# Fitting a nanobody to the epsilon subunit of ATP synthase

The site on ATP synthase F1 subunit epsilon posed a problem of mixed chemistry. Its strands presented leucines and isoleucines, which favor a nonpolar cover, beside glutamates and backbone groups, which need water or hydrogen bond partners. A binder had to bury the first kind without stranding the second.

The target sequence: MLVNIINLEKIIYSDETDEAVLPGREGQLTILPHHAPLITLLKKGKIKLRKKGEERLFEIDEGILEVNPKEVNILVTLPANAAH

The starting nanobody (VHH): EVQLVESGGRLVRTGGSLRLSCAASGFTFSTRIMGWFRQAPGKEREVVAAINPSGSLTWHADFVKGRFTISRDNAKNTVYLQMNSLKPEDTAVYYCAADTIFYYDSPEYVDYWGQGTQVTVSS

In silico complex, binder last:
């Protein structure tokens, strides 16, 4: 599934991904290929992306998750100074 | 009592513009995701745009990107939809909604709906 992470209208990540684990407001969300379409809020926490056994982490302050049949879009704000 | 009251829907010509408003009361507006949905006759209700509680993040469906803009004013408990470059296929009843999750095909899981406002776009 194509996963895009977007900050202030700029794409900061875009790749085919096997699994996305996100900090949903009501608890952890796991998105796999062909997940049902939805839009929900993300809270402060870490996004974990897994591709072929490799993991990548992104710290976020808040976000909106949008899952559609074509792709997964994650609109985020980033914590101050978290990128060191 | 929770109320969401949409207004501003009317007849406009193709290429025209329209601004919808939704006044909210009876719940803590500033903590909710707000959204606009639409339903054309004989079709399922579909999500058009969403905005996070602070208004810092917005999402728009691909079929309205570049034409519609969601915004909110938490001091007035109001969410807006600015609609530009309107097309006949935008003809629908537009609904305001508040929730923590919007499912595209399961509108019965939305916490709060408005009554709807009719938008009609003529050729």
């Amino acid at each position: 599934m194509l996963v895009n992470i977007i900050n202030l209208e700029k794409i900061i990540y875009s790749d085919e991904t096997d699994e996305a684990v996100l900090p949903g407001r009501e608890g952890q969300l796991t998105i796999l290929p062909h997940h049902a379409p939805l839009i929900t809020l993300l809270k402060k926490g870490k996004i974990k992306l897994r591709k072929k056994g490799e993991e990548r982490l992104f710290e976020i302050d808040e976000g909106i998750l949008e899952v559609n049949p074509k792709e997964v879009n994650i609109l985020v704000t980033l914590p101050a100074n978290a990128a060191h | 009592e929770v109320q969401l009251v949409e207004s501003g829907g009317r007849l406009v010509r193709t290429g025209g513009s329209l601004r919808l408003s939704c006044a909210a009361s009876g719940f803590t507006f500033s903590t909710r995701i707000m959204g606009w949905f639409r339903q054309a006759p004989g079709k399922e209700r579909e999500v058009v745009a969403a905005i996070n509680p602070s208004g810092s993040l917005t999402w728009h469906a691909d079929f309205v990107k570049g034409r519609f803009t969601i915004s909110r004013d938490n001091a007035k408990n109001t969410v807006y939809l600015q609609m530009n470059s309107l097309k006949p296929e935008d003809t629908a009843v537009y609904y305001c909604a508040a929730d923590t999750i919007f499912y595209y095909d399961s509108p019965e899981y939305v916490d709060y709906w408005g009554q709807g406002t009719q938008v009609t776009v003529s050729s």

Residues are numbered sequentially along each chain, not by an antibody scheme. At the start, the nanobody's first binding loop, CDR1, met target Arg25 and Leu41. CDR2 covered the strands around target Ile64 and Leu75, while CDR3 ran along target Pro37 to Thr40.

A script chose each swap and applied it to the current lead, the best design so far. All structures and rankings here were computer predictions of binding, not measurements.

## 1. Tyr104 to Lys

Swapping Tyr104 to Lys in CDR3 gave a candidate that ranked worse than the start. The tyrosine had rested against target Pro37, Leu38 and Ile39 and hydrogen bonded to Glu66. Lysine could in principle pair with that glutamate, but the model found no reliable placement for it.

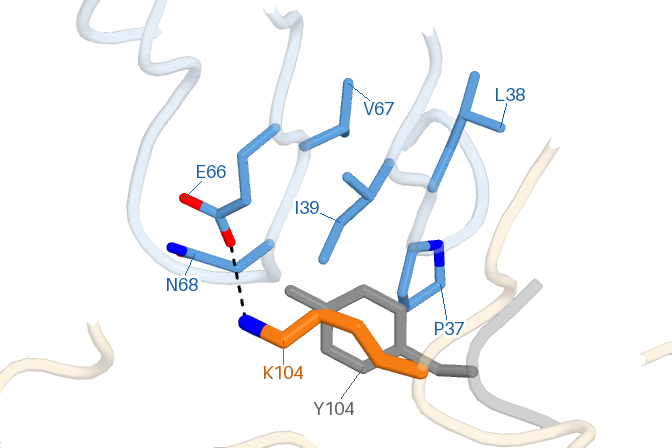
Tyr104 to Lys, with the old side chain gray, the new one orange, and target residues including Pro37, Ile39 and Glu66 blue. Each close-up shows one of several predicted models, with close polar atoms joined by dashes; a bond that most other predictions lack is treated as absent in the text.

## 2. Tyr104 to Trp

Tyr104 to Trp also ranked worse. Tryptophan offered a broader ring for target Pro37, Leu38 and Ile39, without the hydroxyl that had reached Glu66. It may have been too bulky, though the predicted structure was too uncertain to show this.

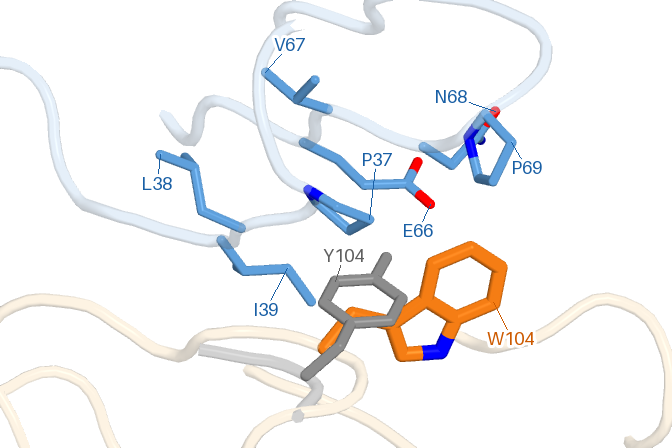
Tyr104 to Trp beside target Pro37 to Ile39 and Glu66 to Pro69.

## 3. Tyr104 to Val

With Tyr104 to Val, the ranking fell below that of the start. Valine is nonpolar but short, so it may have struggled to reach the Pro37 to Ile39 stretch that tyrosine had covered on the target. Its own contacts could not be assigned with confidence.

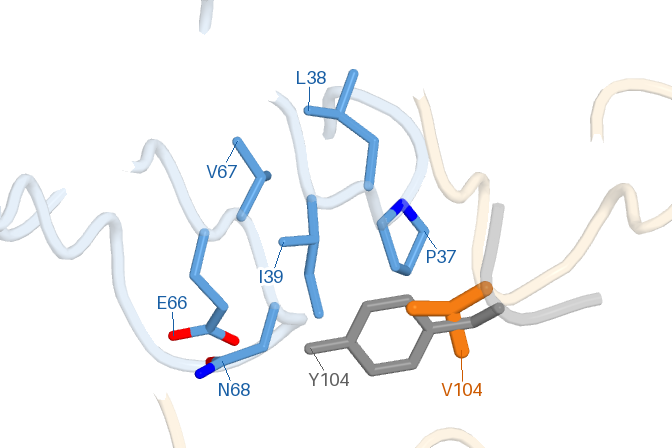
Tyr104 to Val near target Pro37, Leu38, Ile39 and Glu66.

## 4. Leu57 to His

In CDR2, Leu57 to His ranked worse. The leucine had lain across two target strands, touching Glu62, Gly63 and Ile64 on one and Leu75, Val76 and Thr77 on the other. A flat, polar ring plausibly suited this largely nonpolar patch less well, although no dependable structure emerged.

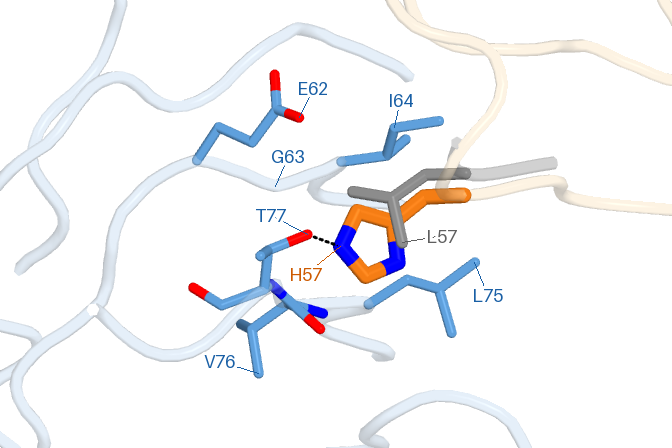
Leu57 to His with target Glu62 to Ile64 and Leu75 to Thr77.

## 5. Tyr104 to Phe

The candidate carrying Tyr104 to Phe ranked worse than the start. This swap removed only the hydroxyl that had bonded to target Glu66, suggesting that the bond helped when an aromatic ring occupied this position. Where the bare ring sat remained unclear.

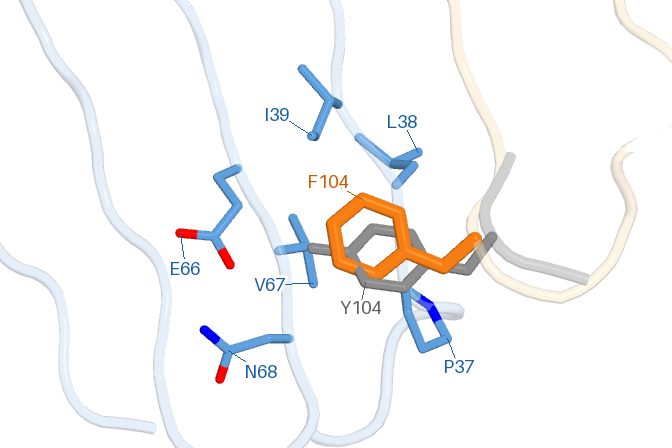
Tyr104 to Phe alongside target Pro37, Leu38, Ile39 and Glu66.

## 6. Phe102 to Tyr

Changing Phe102 to Tyr in CDR3 worsened the ranking. Phe102 had formed a hydrogen bond from its backbone to that of target Ile39, which tyrosine should be equally able to make. The old contact did not explain the result, and the new arrangement was uncertain.

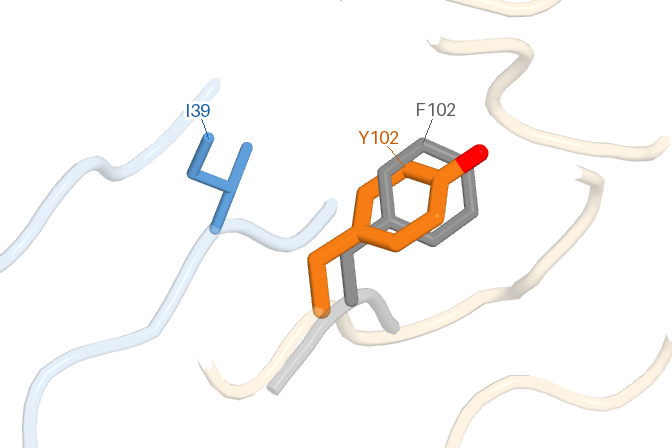
Phe102 to Tyr next to target Ile39.

## 7. Tyr104 to Leu

Tyr104 to Leu ranked far better, and this candidate became the current lead. Leucine gave up the hydrogen bond to target Glu66, kept the packing against Pro37, Leu38 and Ile39, and added a backbone-to-backbone hydrogen bond with Pro37. The gain came even though binder Asp62 now lay near target Glu71, another negative charge.

Shape was the likely reason, since nonpolar valine and phenylalanine had both ranked worse. Leucine reaches farther than valine and is less bulky than a ring, which may have let the two backbones meet while the patch stayed covered.

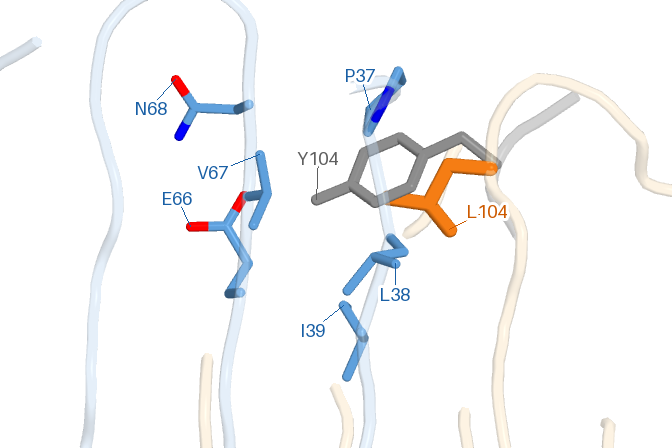
Tyr104 to Leu with target Pro37 to Ile39 and Glu66 to Asn68.

## 8. Ile101 to Asn

Ile101 to Asn, made in CDR3 of the new lead, ranked far worse. The isoleucine had leaned on target Thr40, between binder residues that hydrogen bonded to the same strand. A short, polar amide may have removed packing that steadied this segment, but the model could not place it reliably.

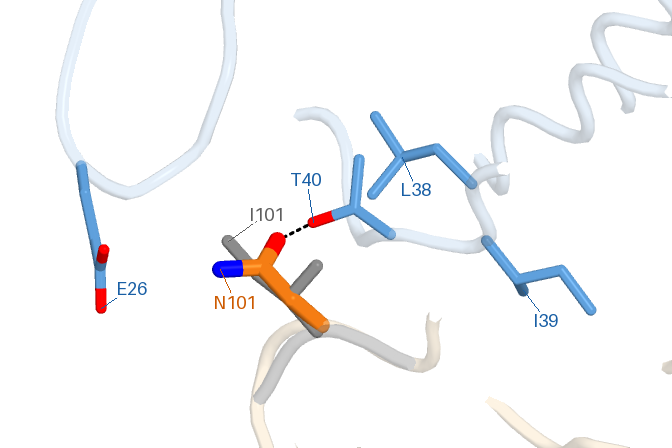
Ile101 to Asn near target Glu26, Leu38, Ile39 and Thr40.

## 9. Asp111 to Glu

The swap of Asp111 to Glu ranked better and joined Leu104 in the current lead. It lengthened a CDR3 side chain by one carbon while keeping its charge. Neither residue made a consistent contact with the target, so the interface contacts left this gain unexplained.

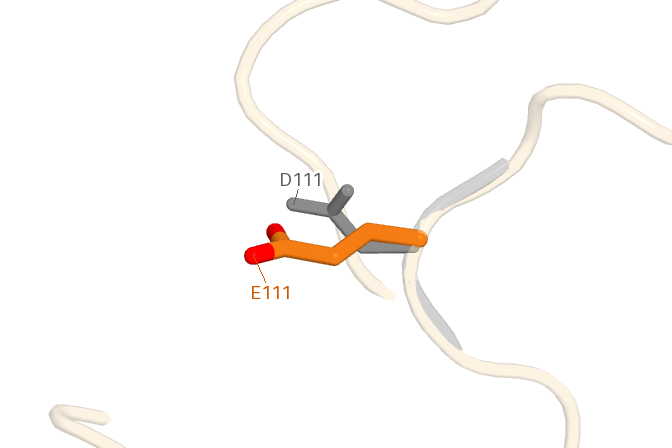
Asp111 to Glu, with no target residue close enough to draw.

## 10. Ile101 to Asn

Applied to the lead that now carried Glu111, Ile101 to Asn again ranked far worse. Isoleucine's contact with target Thr40 once more gave way to an uncertain structure. The change at binder position 111 had evidently not made asparagine acceptable here.

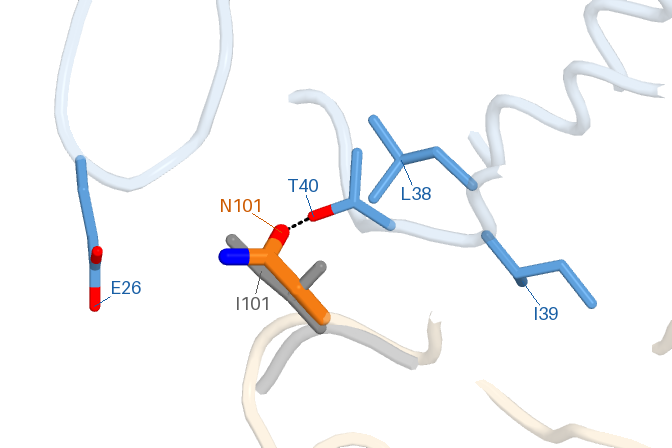
Ile101 to Asn beside target Glu26 and Leu38 to Thr40.

## 11. Ile33 to Leu

Ile33 to Leu in CDR1 ranked better and was carried forward. Isoleucine had touched target Leu41, whereas leucine reached both Leu41 and Ile39. Moving the side chain's branch outward apparently let it bridge these nonpolar neighbors.

Elsewhere, binder Asn52 and Ser54 gained hydrogen bonds to target Glu62, while binder Tyr103 lost contact with target Leu38. Some of the benefit may therefore have come from a wider adjustment of the interface.

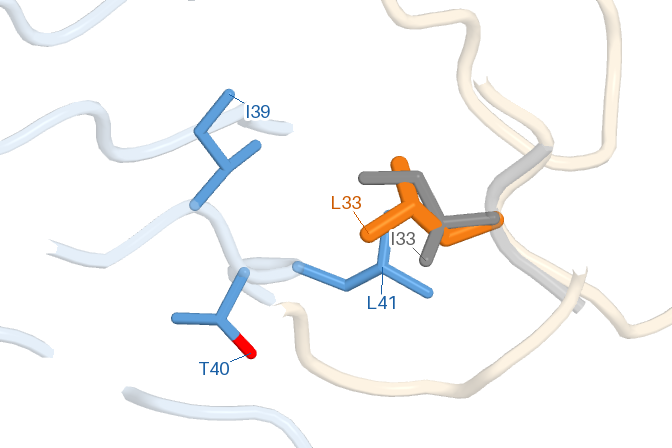
Ile33 to Leu with target Ile39, Thr40 and Leu41.

## 12. Ser56 to Thr

Ser56 to Thr in CDR2 ranked about the same, so the current lead kept its serine. Both side chains carry a hydroxyl, and both hydrogen bonded to target Glu62. Threonine's extra methyl group found no new contact.

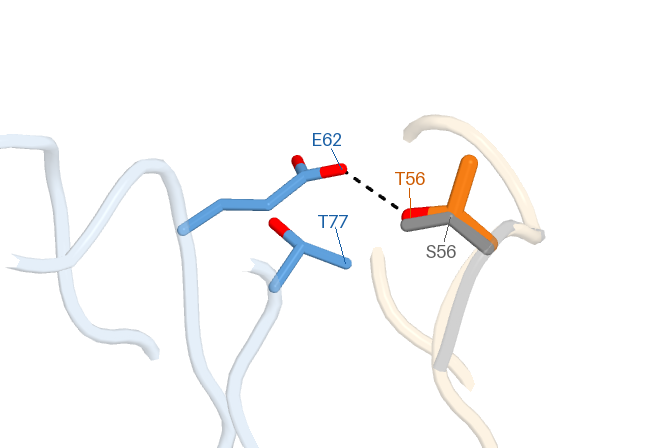
Ser56 to Thr near target Glu62 and Thr77.

## 13. Ile101 to Arg

Ile101 to Arg left the ranking essentially unchanged and was not kept. Arginine preserved the contact with target Thr40, extended to Leu38 and formed a salt bridge with Glu26. Binder Tyr103 regained target Leu38, but binder Ala50 lost the contact it had in the lead with target Ile39.

Arginine's long carbon stem probably stood in for isoleucine in a way that asparagine could not. The salt bridge brought no net gain, perhaps because pairing charges means stripping some water from both.

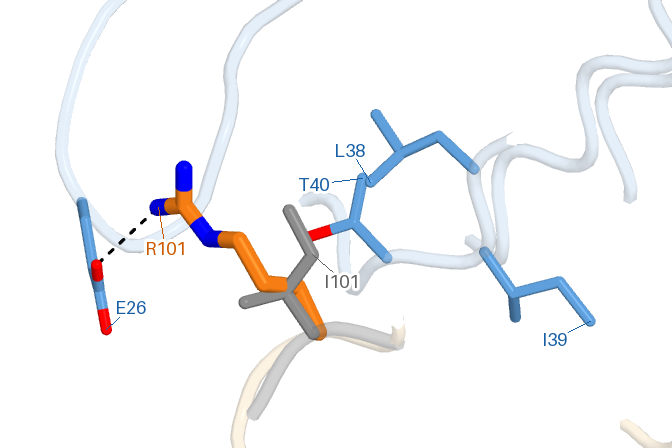
Ile101 to Arg alongside target Glu26, Leu38, Ile39 and Thr40.

## 14. Leu57 to Ile

The candidate with Leu57 to Ile ranked about level with the current lead, which stayed in place. Isoleucine covered the same target stretches, Glu62 to Ile64 and Leu75 to Thr77. Together with the histidine result, this suggested that the patch preferred an aliphatic side chain but cared little where it branched.

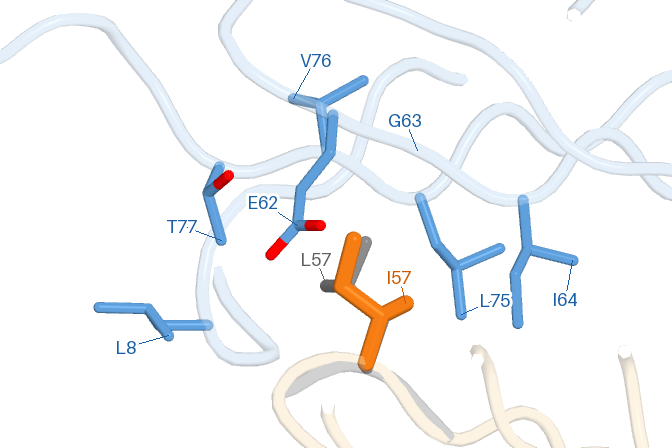
Leu57 to Ile with target Leu8, Glu62 to Ile64 and Leu75 to Thr77.

## 15. Leu104 to Phe

Leu104 to Phe ranked worse than the current lead. Phenylalanine retained both the backbone bond to target Pro37 and the packing along Pro37, Leu38 and Ile39. Binder Thr100 and Tyr103 picked up contacts with target Arg25 and Leu38 respectively, while binder Asn52 lost its hydrogen bond to target Glu62.

The backbone bond alone thus could not account for leucine's advantage. Accommodating the ring may have shifted the nanobody at some cost to CDR2.

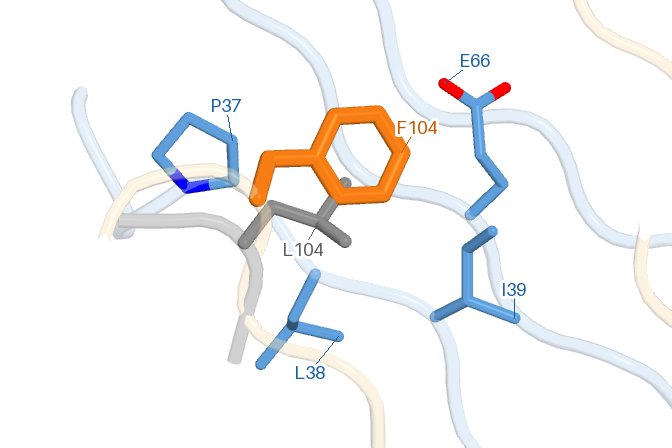
Leu104 to Phe beside target Pro37, Leu38, Ile39 and Glu66.

## 16. Leu104 to Asp

After the swap of Leu104 to Asp, the candidate ranked far worse. Aspartate held none of leucine's contacts with target Pro37, Leu38 and Ile39. It branches much as leucine does, but its charge is costly to bury, which likely kept it off this patch.

Other contacts rearranged too. Binder Leu33 traded target Ile39 for Thr40, and binder Ile101 traded its packing on Thr40 for a backbone bond with Ile39. Binder Thr100 replaced its backbone hydrogen bond to target Thr40 with a different hydrogen bond to that residue.

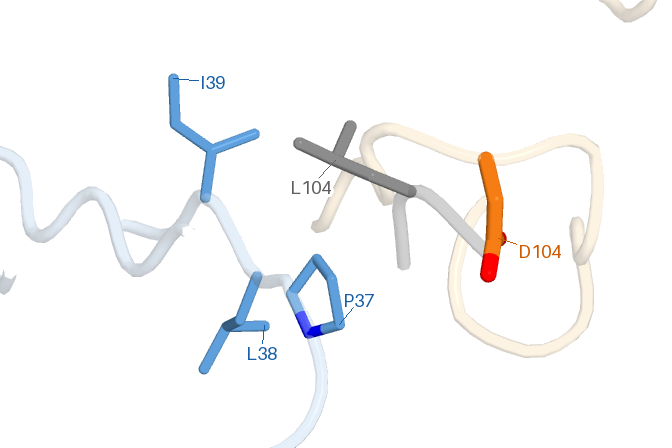
Leu104 to Asp near target Pro37, Leu38 and Ile39.

## 17. Pro53 to Tyr

Pro53 to Tyr in CDR2 ranked worse. Proline had nestled against target Leu41, while tyrosine found no lasting partner. Binder Ile101 and Tyr103 gained contacts with target Leu38, but binder Ala50 came away from target Ile39. The compact proline probably fitted better and may also have held the loop in shape.

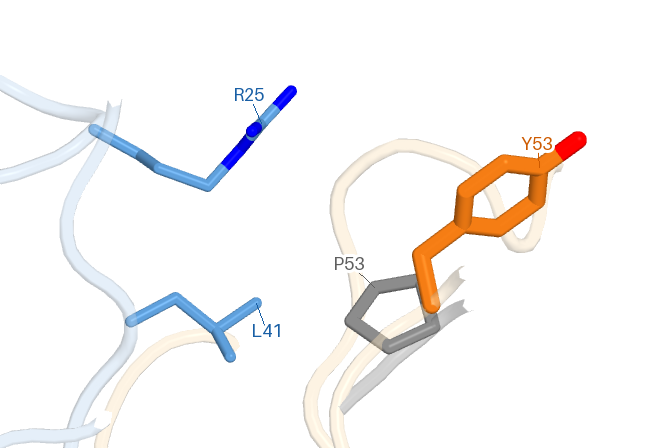
Pro53 to Tyr with target Arg25 and Leu41.

## 18. Ser54 to Asn

Ser54 to Asn in CDR2 made no real difference to the ranking and was not adopted. Asparagine took over serine's hydrogen bond to target Glu62, while nearby binder Asn52 lost its own. The glutamate seemed to tolerate some reshuffling of its partners.

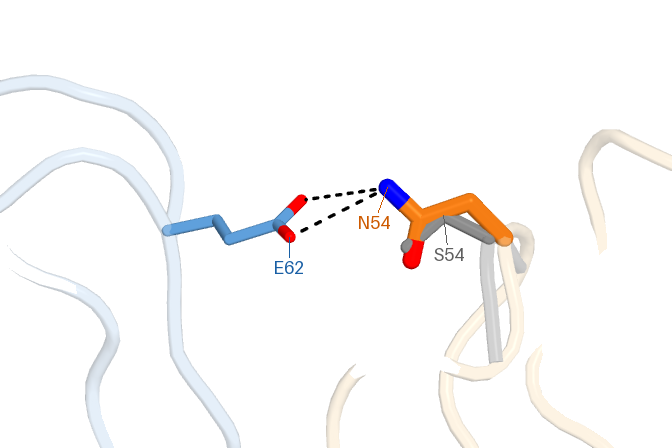
Ser54 to Asn next to target Glu62.

## What this target wants from a binder

The best design was candidate 11, which combined Tyr104 to Leu, Asp111 to Glu and Ile33 to Leu. It ranked far better than the start, and its interface was predicted with confidence.

Its sequence: EVQLVESGGRLVRTGGSLRLSCAASGFTFSTRLMGWFRQAPGKEREVVAAINPSGSLTWHADFVKGRFTISRDNAKNTVYLQMNSLKPEDTAVYYCAADTIFYLDSPEYVEYWGQGTQVTVSS

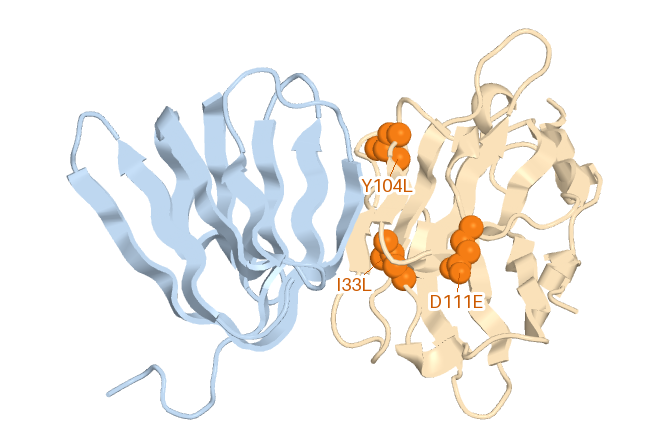
The whole final complex, with the target pale blue, the binder pale orange and the side chains that differ from the start as orange spheres.

The predictions favored a closely fitted nonpolar cover around target Ile39, supplied by binder Leu33, Val47, Ala50, Trp59, Phe102 and Leu104. Leucine was the best residue tried at binder positions 33 and 104, and proline outranked tyrosine at 53, beside target Leu41. Binder position 57 took leucine or isoleucine, while 101 took isoleucine or arginine, both with enough hydrocarbon to rest on target Thr40.

The favored design also gave the target's polar groups partners. Binder Thr100, Phe102 and Leu104 made backbone hydrogen bonds along target Pro37 to Thr40, and binder Thr31 made one with target Arg25. Small polar side chains at binder positions 52, 54 and 56 served target Glu62, and binder Trp59 bonded to target Glu66. Glutamate was preferred at binder position 111 for no visible reason.

The predictions argued against aromatic, charged or short side chains at binder position 104, asparagine at 101, histidine at 57, and tyrosine at 53 or 102. Extra contacts did not by themselves raise a candidate's rank. The models favored aliphatic side chains of the right reach, with hydrogen bond partners arranged around them.